# Fitting a minibinder to muconolactone Delta-isomerase

How do you grip a surface that is partly oily and partly polar? This site on muconolactone Delta-isomerase from Ornithinimicrobium mixes aromatic rings, prolines and leucines with charged side chains and exposed backbone. A binder must cover the greasy parts while compensating any polar group it takes away from water.

Here is the target: MLYMVRMQVNLPPDLDPDLRERLVAAEKEYSQGLQREGKIAGIWRVSGQFANYCLFDVADHEELHACVSGLPMFGWISTQVEALSRHPNAIG

And here is our starting minibinder, 65 residues forming two helices: GSEEYIERVRRWAEKIYENQVENLKEQFKDEMSPGELEEYLEEYKEDKEKAIDRFIEAVKEQLSQ

Co-folded model of the target and the binder:
Amino acid sequence: MLYMVRMQVNLPPDLDPDLRERLVAAEKEYSQGLQREGKIAGIWRVSGQFANYCLFDVADHEELHACVSGLPMFGWISTQVEALSRHPNAIG
Amino acid sequence: GSEEYIERVRRWAEKIYENQVENLKEQFKDEMSPGELEEYLEEYKEDKEKAIDRFIEAVKEQLSQ
Repeated sequence: MLYMVRMQVNLPPDLDPDLRERLVAAEKEYSQGLQREGKIAGIWRVSGQFANYCLFDVADHEELHACVSGLPMFGWISTQVEALSRHPNAIG
Repeated sequence: GSEEYIERVRRWAEKIYENQVENLKEQFKDEMSPGELEEYLEEYKEDKEKAIDRFIEAVKEQLSQ
């Protein structure tokens, strides 16, 4: 199952800079881990925003939630989710 | 102090969930029954709280050194 997830990050105002850096580093490590496992098939920055589109390739919405809820920033993330089906015009 | 900062961080996460509840319902209404959706929303909220708890524990450990 493919899920396109738009993730909007809204960190607390005046977050301590050292804690912000640790959180950003932990988020990077976690999301790169999901990419290596094949659970994230692509990730793109929404230009000019602290937001991304992340294409998940997982079994179902339960696995999707397990992946998303494990993000270090999950407490401050708003998600918009679209389940995707294979398009008949896709090559391959 | 630290306790006031921690309280603001928790309140900020709660506000994000509160602002998102209706969108979550809309996003999954065709995939889940009403009962399943209610359980999902509760789990979603709890998992946000757990993510914040892990962060706060890291803050407390740093301060204890």

Every structure and outcome here comes from computation, with nothing measured at the bench. Each trial makes a few swaps in the parent sequence, the best design so far, and we keep them only if the prediction improves.

## Trial 1: Q27H + A58E

Binder Q27 hydrogen-bonds to the backbone of target T79 and rests against Q80, while binder A58 grazes target R22. With histidine and glutamate in their places, predicted binding is weaker. No reliable pose emerges, so we have no contacts to explain why.

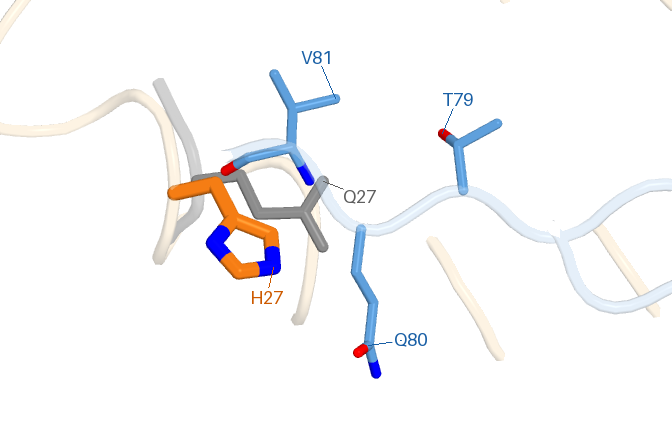
Q27H beside target T79, Q80 and V81, with the old side chain gray, the new one orange and target residues blue. Dashes in these pictures mark polar contacts in a single prediction; some don't hold up in repeat predictions, and the text doesn't count them.

## Trial 2: Q27S + E31L

Now that glutamine becomes serine. Leucine replaces the binder's loop residue E31, which hydrogen-bonds to target Y3 and touches H61. Predicted affinity rises sharply, and both swaps stay.

S27 bonds to the backbone of target V81, L31 meets target A83, and binder N23 gains a bond to the backbone of target T79. A short polar group and a nonpolar neighbor may seat this stretch better, though we cannot divide the credit.

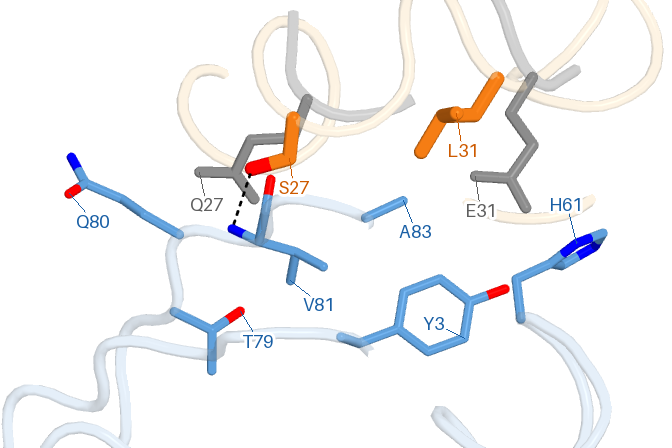
Q27S + E31L with target Y3, H61, T79, Q80, V81 and A83.

## Trial 3: Y5R + W12K

In the first helix, Y5 bonds to the backbone of target D14. Binder W12 lies against the target's N10–P13 loop and W76, bonding to the loop's backbone. Make both positively charged, and predicted binding is much weaker.

R5 hardly reaches the target, and K12 keeps only packing against target N10 and P12. A new salt bridge from binder R8 to target D14 apparently cannot repay the lost rings.

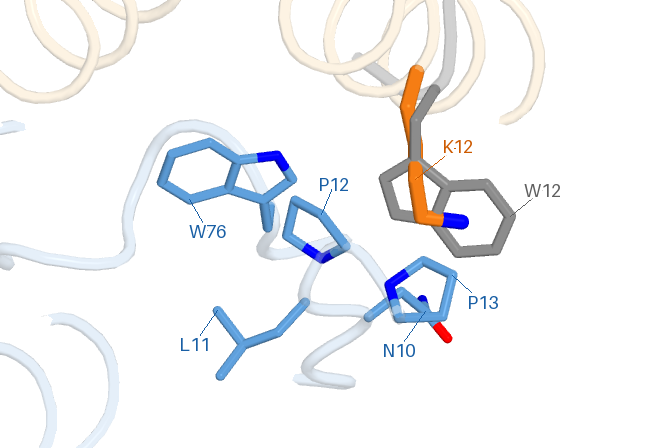
W12K with target N10–P13 and W76.

## Trial 4: Y5F + W12V + F55M

We change the same pair along with F55, which reaches from the second helix to target P12, L15, L19, L23 and W76. Predicted affinity falls steeply.

F5 still packs but loses its hydrogen bond, V12 makes no lasting contact, and M55 lets go of target P12 and L15. The smaller side chains probably leave this hydrophobic patch poorly covered.

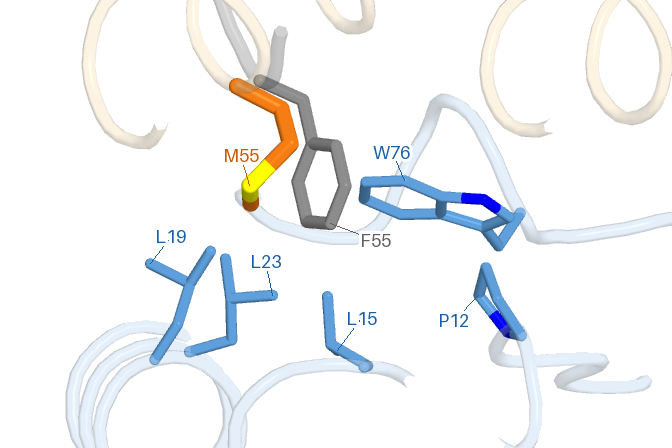
F55M with target P12, L15, L19, L23 and W76.

## Trial 5: W12L + M32F

Next, leucine replaces W12 against the target loop, and phenylalanine replaces binder M32 against target H61. The result is far weaker predicted binding.

F32 keeps that contact. L12 touches target P12 and W76 but makes no backbone bonds, which suggests that greasiness alone cannot replace tryptophan's broad ring and hydrogen-bond donor.

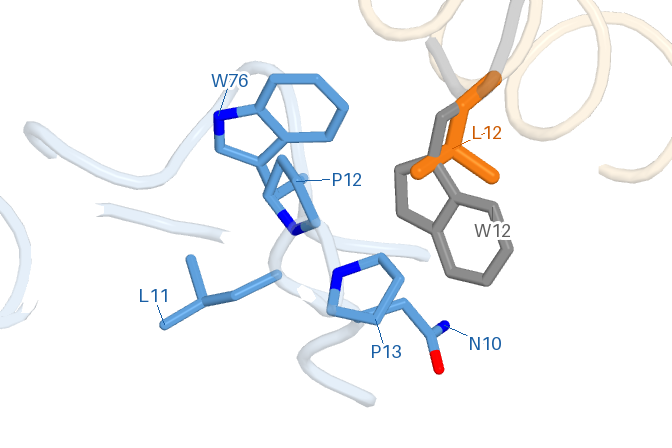
W12L with target N10–P13 and W76.

## Trial 6: W12R + S27Q + Q62N

Here W12 becomes arginine, and S27, on target V81, returns to glutamine. Binder Q62, which touches target D16 and bonds to R22, is shortened. Predicted affinity falls a long way.

Q27 and N62 both find hydrogen bonds, but R12, like leucine, merely rests on target P12 and W76. Losing tryptophan is the likely common cause, although it never changes alone.

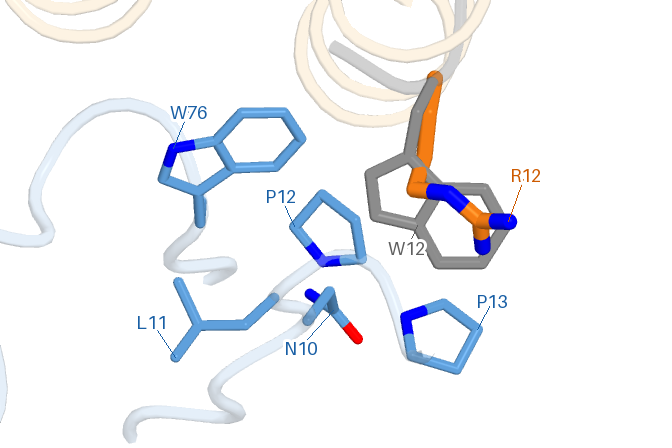
W12R with target N10–P13 and W76.

## Trial 7: Q20T + Q62K

Binder Q20 lies along target S78 and T79, bonding to both the backbone and side chain of T79. We make it threonine and put lysine at 62, beside target D16 and R22. Predicted binding weakens.

K62 forms a salt bridge with target D18, but T20 retains only target S78. Threonine is probably too short for the bonds glutamine makes.

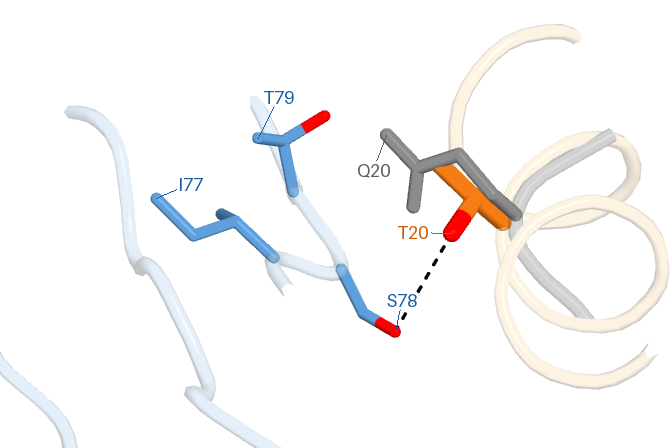
Q20T with target I77, S78 and T79.

## Trial 8: L24Y + A51S + A58L

These binder residues only brush the target: L24 at T79, A51 at F74 and G75, and A58 at L19. When all three grow, predicted affinity rises, giving us a new parent sequence.

S51 bonds to the backbone of target G75 and presses against F74, while L58 settles on target L19. Y24 remains peripheral. The added bond and hydrophobic contact plausibly outweigh some loosening around binder Y5 and W12.

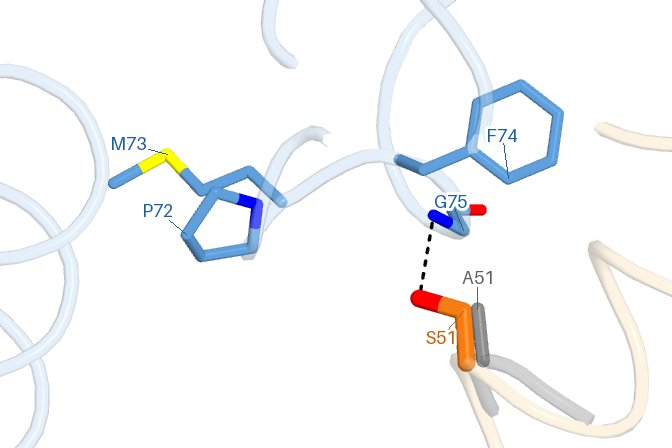
A51S with target P72–G75.

## Trial 9: Y5F + N23H + Y24F

Binder Y5 now bonds to the backbone of target P13, and N23 to that of target T79, while Y24 skims target T79 and V81. We remove both tyrosine hydroxyls and introduce histidine. Predicted binding is much weaker, and the binder cannot be placed with confidence. Lost hydrogen bonds are a possible cause, but we cannot check.

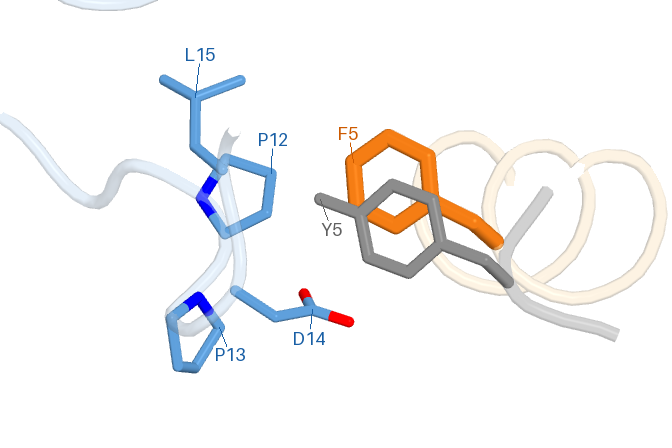
Y5F with target P12–L15.

## Trial 10: Q20K + S27L + D47W

Binder Q20, S27 and D47 hydrogen-bond to target T79, V81 and H65, respectively. With lysine, leucine and tryptophan there, predicted affinity falls sharply. The pose is uncertain, so we can only suspect that these larger groups disrupt the polar pairings.

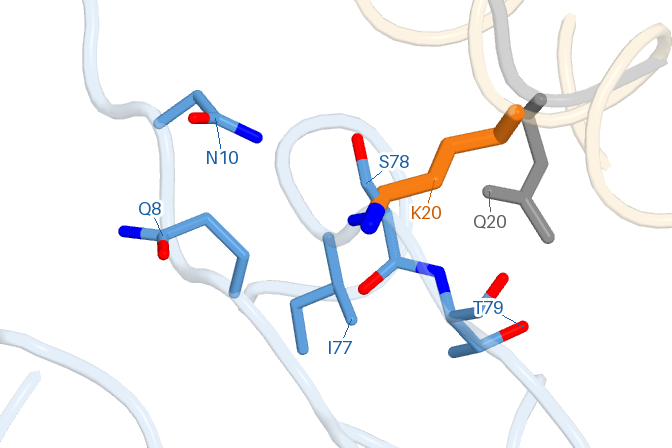
Q20K, overlaid on the parent sequence's pose, with target Q8, N10 and I77–T79.

## Trial 11: Y5M + Y24F + E43D

We return to Y5, on target P13 and D14, and Y24, near target T79 and V81. We also shorten E43, which grazes target H65. Predicted binding is far weaker, with no dependable structure to inspect. Both this trial and trial 9 remove the two tyrosines, so either or both may matter.

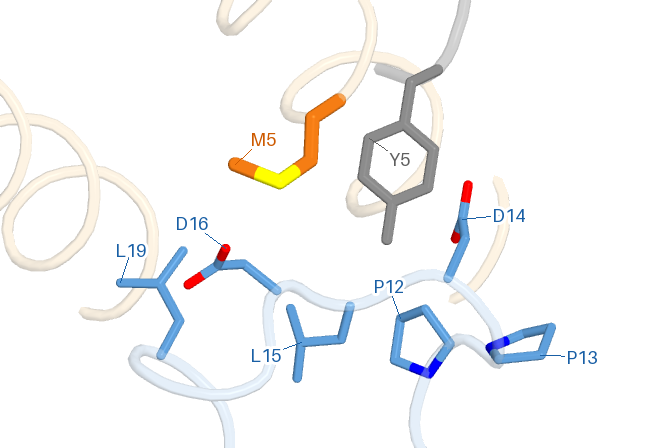
Y5M with target P12–D16 and L19.

## Trial 12: L31V + I52M + Q62Y

Binder L31 sits on target A83, I52 on target G75 and W76, and Q62 on target D16. After these swaps, predicted affinity falls.

Y62 bonds to target D16 and D18, but V31 scarcely reaches its partner and M52 loses target G75. Binder S51, F55 and L58 also shed contacts, so the lost packing may outweigh the new bonds.

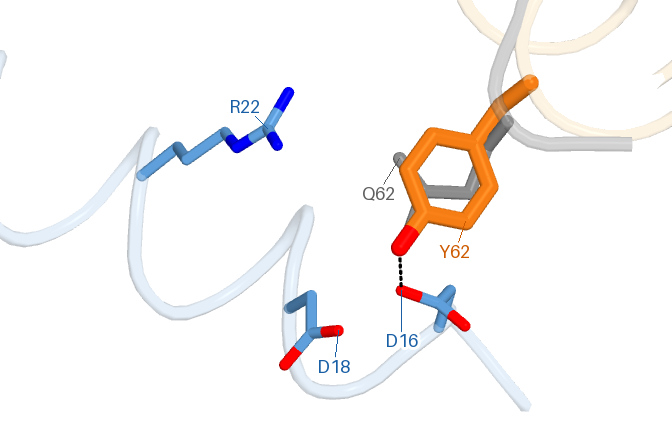
Q62Y with target D16, D18 and R22.

## Trial 13: Q20N + D47A

Now we trim Q20, the partner of target T79, and D47, which bonds to target H65 and touches S69. Predicted binding comes out weaker.

N20 preserves the hydrogen bonds with less packing, while A47 trades its old partners for target F74. Either the looser fit or the missing histidine bond could be responsible.

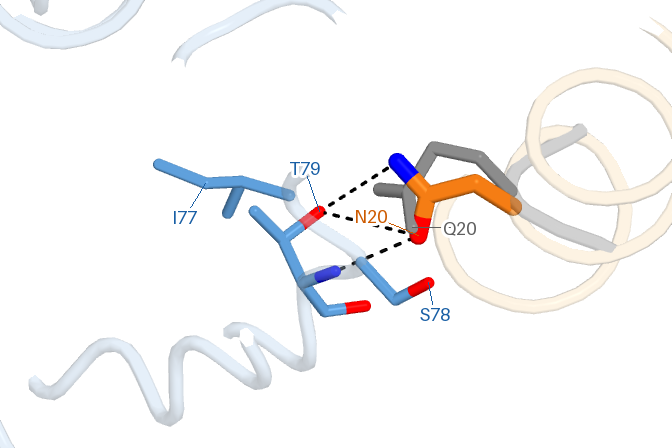
Q20N with target I77, S78 and T79.

## Trial 14: G1S + I16V + K48H

Binder G1 has no stable partner, I16 touches target N10 and W76, and K48 bonds to the backbone of target G75. Predicted affinity rises with these swaps, and all three join the parent sequence.

S1 stays free, V16 keeps only target W76, and H48 both bonds to and leans on target G75. Binder W12 also regains packing with target L11. Perhaps valine makes room while the histidine ring adds contact.

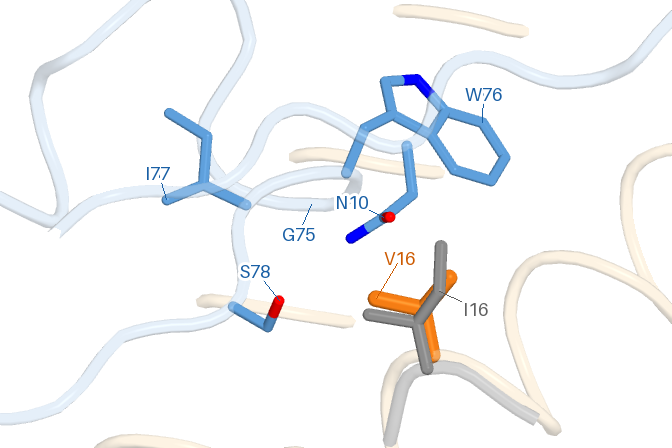
I16V with target N10 and G75–S78.

## Trial 15: E43A + F55S

Binder E43 hardly meets target H65, whereas F55 spans target P12, L15, L23 and W76. Shrink both, and predicted binding is about the same, so the parent sequence stands.

A43 remains marginal, and S55 touches and hydrogen-bonds to target W76. That bond may offset the lost packing.

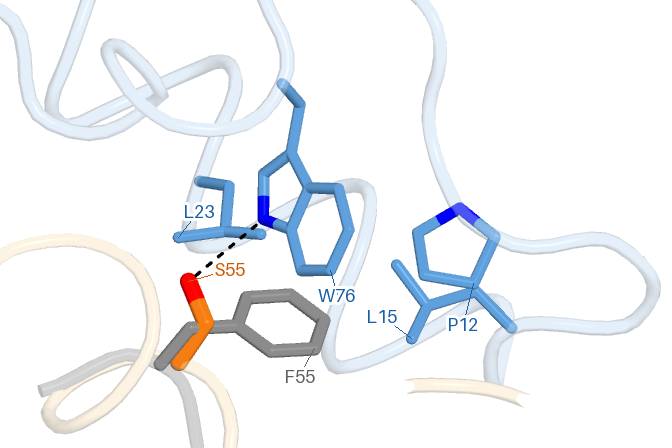
F55S with target P12, L15, L23 and W76.

## Trial 16: N19D + E43A

We repeat E43A near target H65 and put a charge at binder N19, which skims target S78. Predicted affinity is essentially unchanged, and neither swap is kept. D19 has no lasting contact and A43 very little, so these positions probably contribute little.

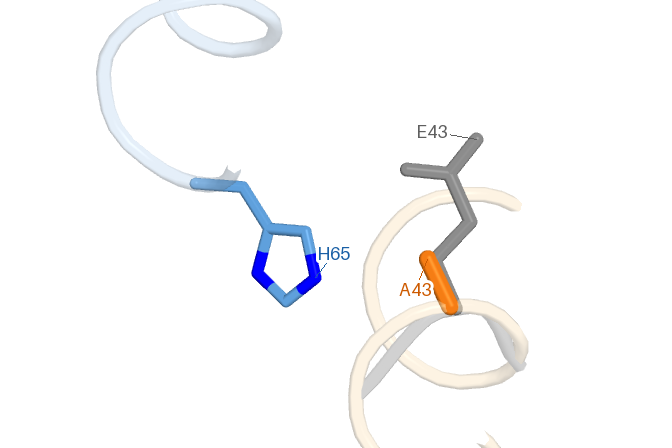
E43A with target H65.

## Trial 17: Y44W + D47N + S51M

Along the second helix, Y44 rests on target F74, D47 bonds to target H65, and S51 bonds to the backbone of target G75. Replacing all three makes predicted binding much weaker.

W44 keeps its partner, but N47 disengages and M51 touches target G75 and W76 without a hydrogen bond. Binder Q20 also loses its bond to the backbone of target T79, suggesting that the added bulk shifts the fit.

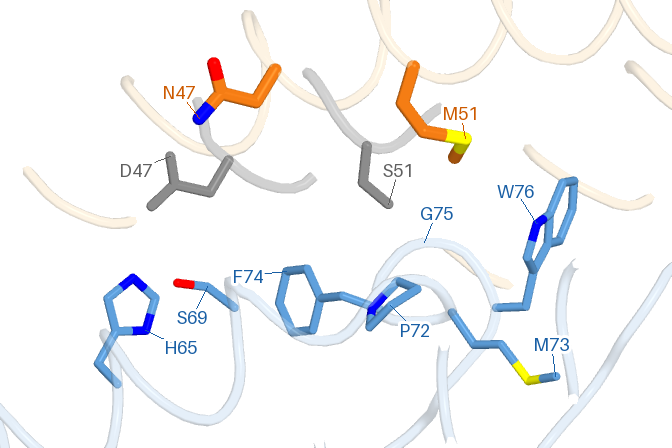
S51M + D47N with target H65, S69 and P72–W76.

## What this target wants

Our best design comes from trial 14, with far stronger predicted binding than the start. It carries G1S + I16V + L24Y + Q27S + E31L + K48H + A51S + A58L.

Here is its sequence: SSEEYIERVRRWAEKVYENQVENYKESFKDLMSPGELEEYLEEYKEDHEKSIDRFIELVKEQLSQ

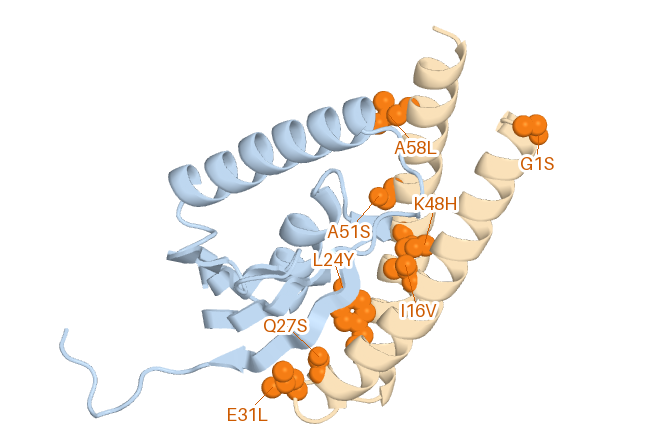
The final complex, with the target pale blue, the binder pale orange and side chains that differ from the start as orange spheres.

So what should you take away? Because the swaps come in groups, each positional preference is an inference. The predictions favor tryptophan at binder position 12, against the target's proline-bearing loop, with nonpolar binder residues 9, 13, 16 and 52 around target W76. They also favor leucines at binder positions 31 and 58, and keeping the tyrosines at 5 and 24.

For the polar surface, they favor hydrogen-bonding groups of suitable reach: binder Q20 and N23 for target T79, S27 for target V81, D47 for target H65, and H48 and S51 for target G75. Binder positions 19, 43 and 55 appear more tolerant.

The predictions discourage replacing W12, shortening Q20, or putting bulky side chains at binder positions 27, 47 and 51. New salt bridges at the rim do not rescue designs that give up central contacts. What fares best here is close packing on the oily patches, combined with hydrogen bonds to the target's exposed backbone.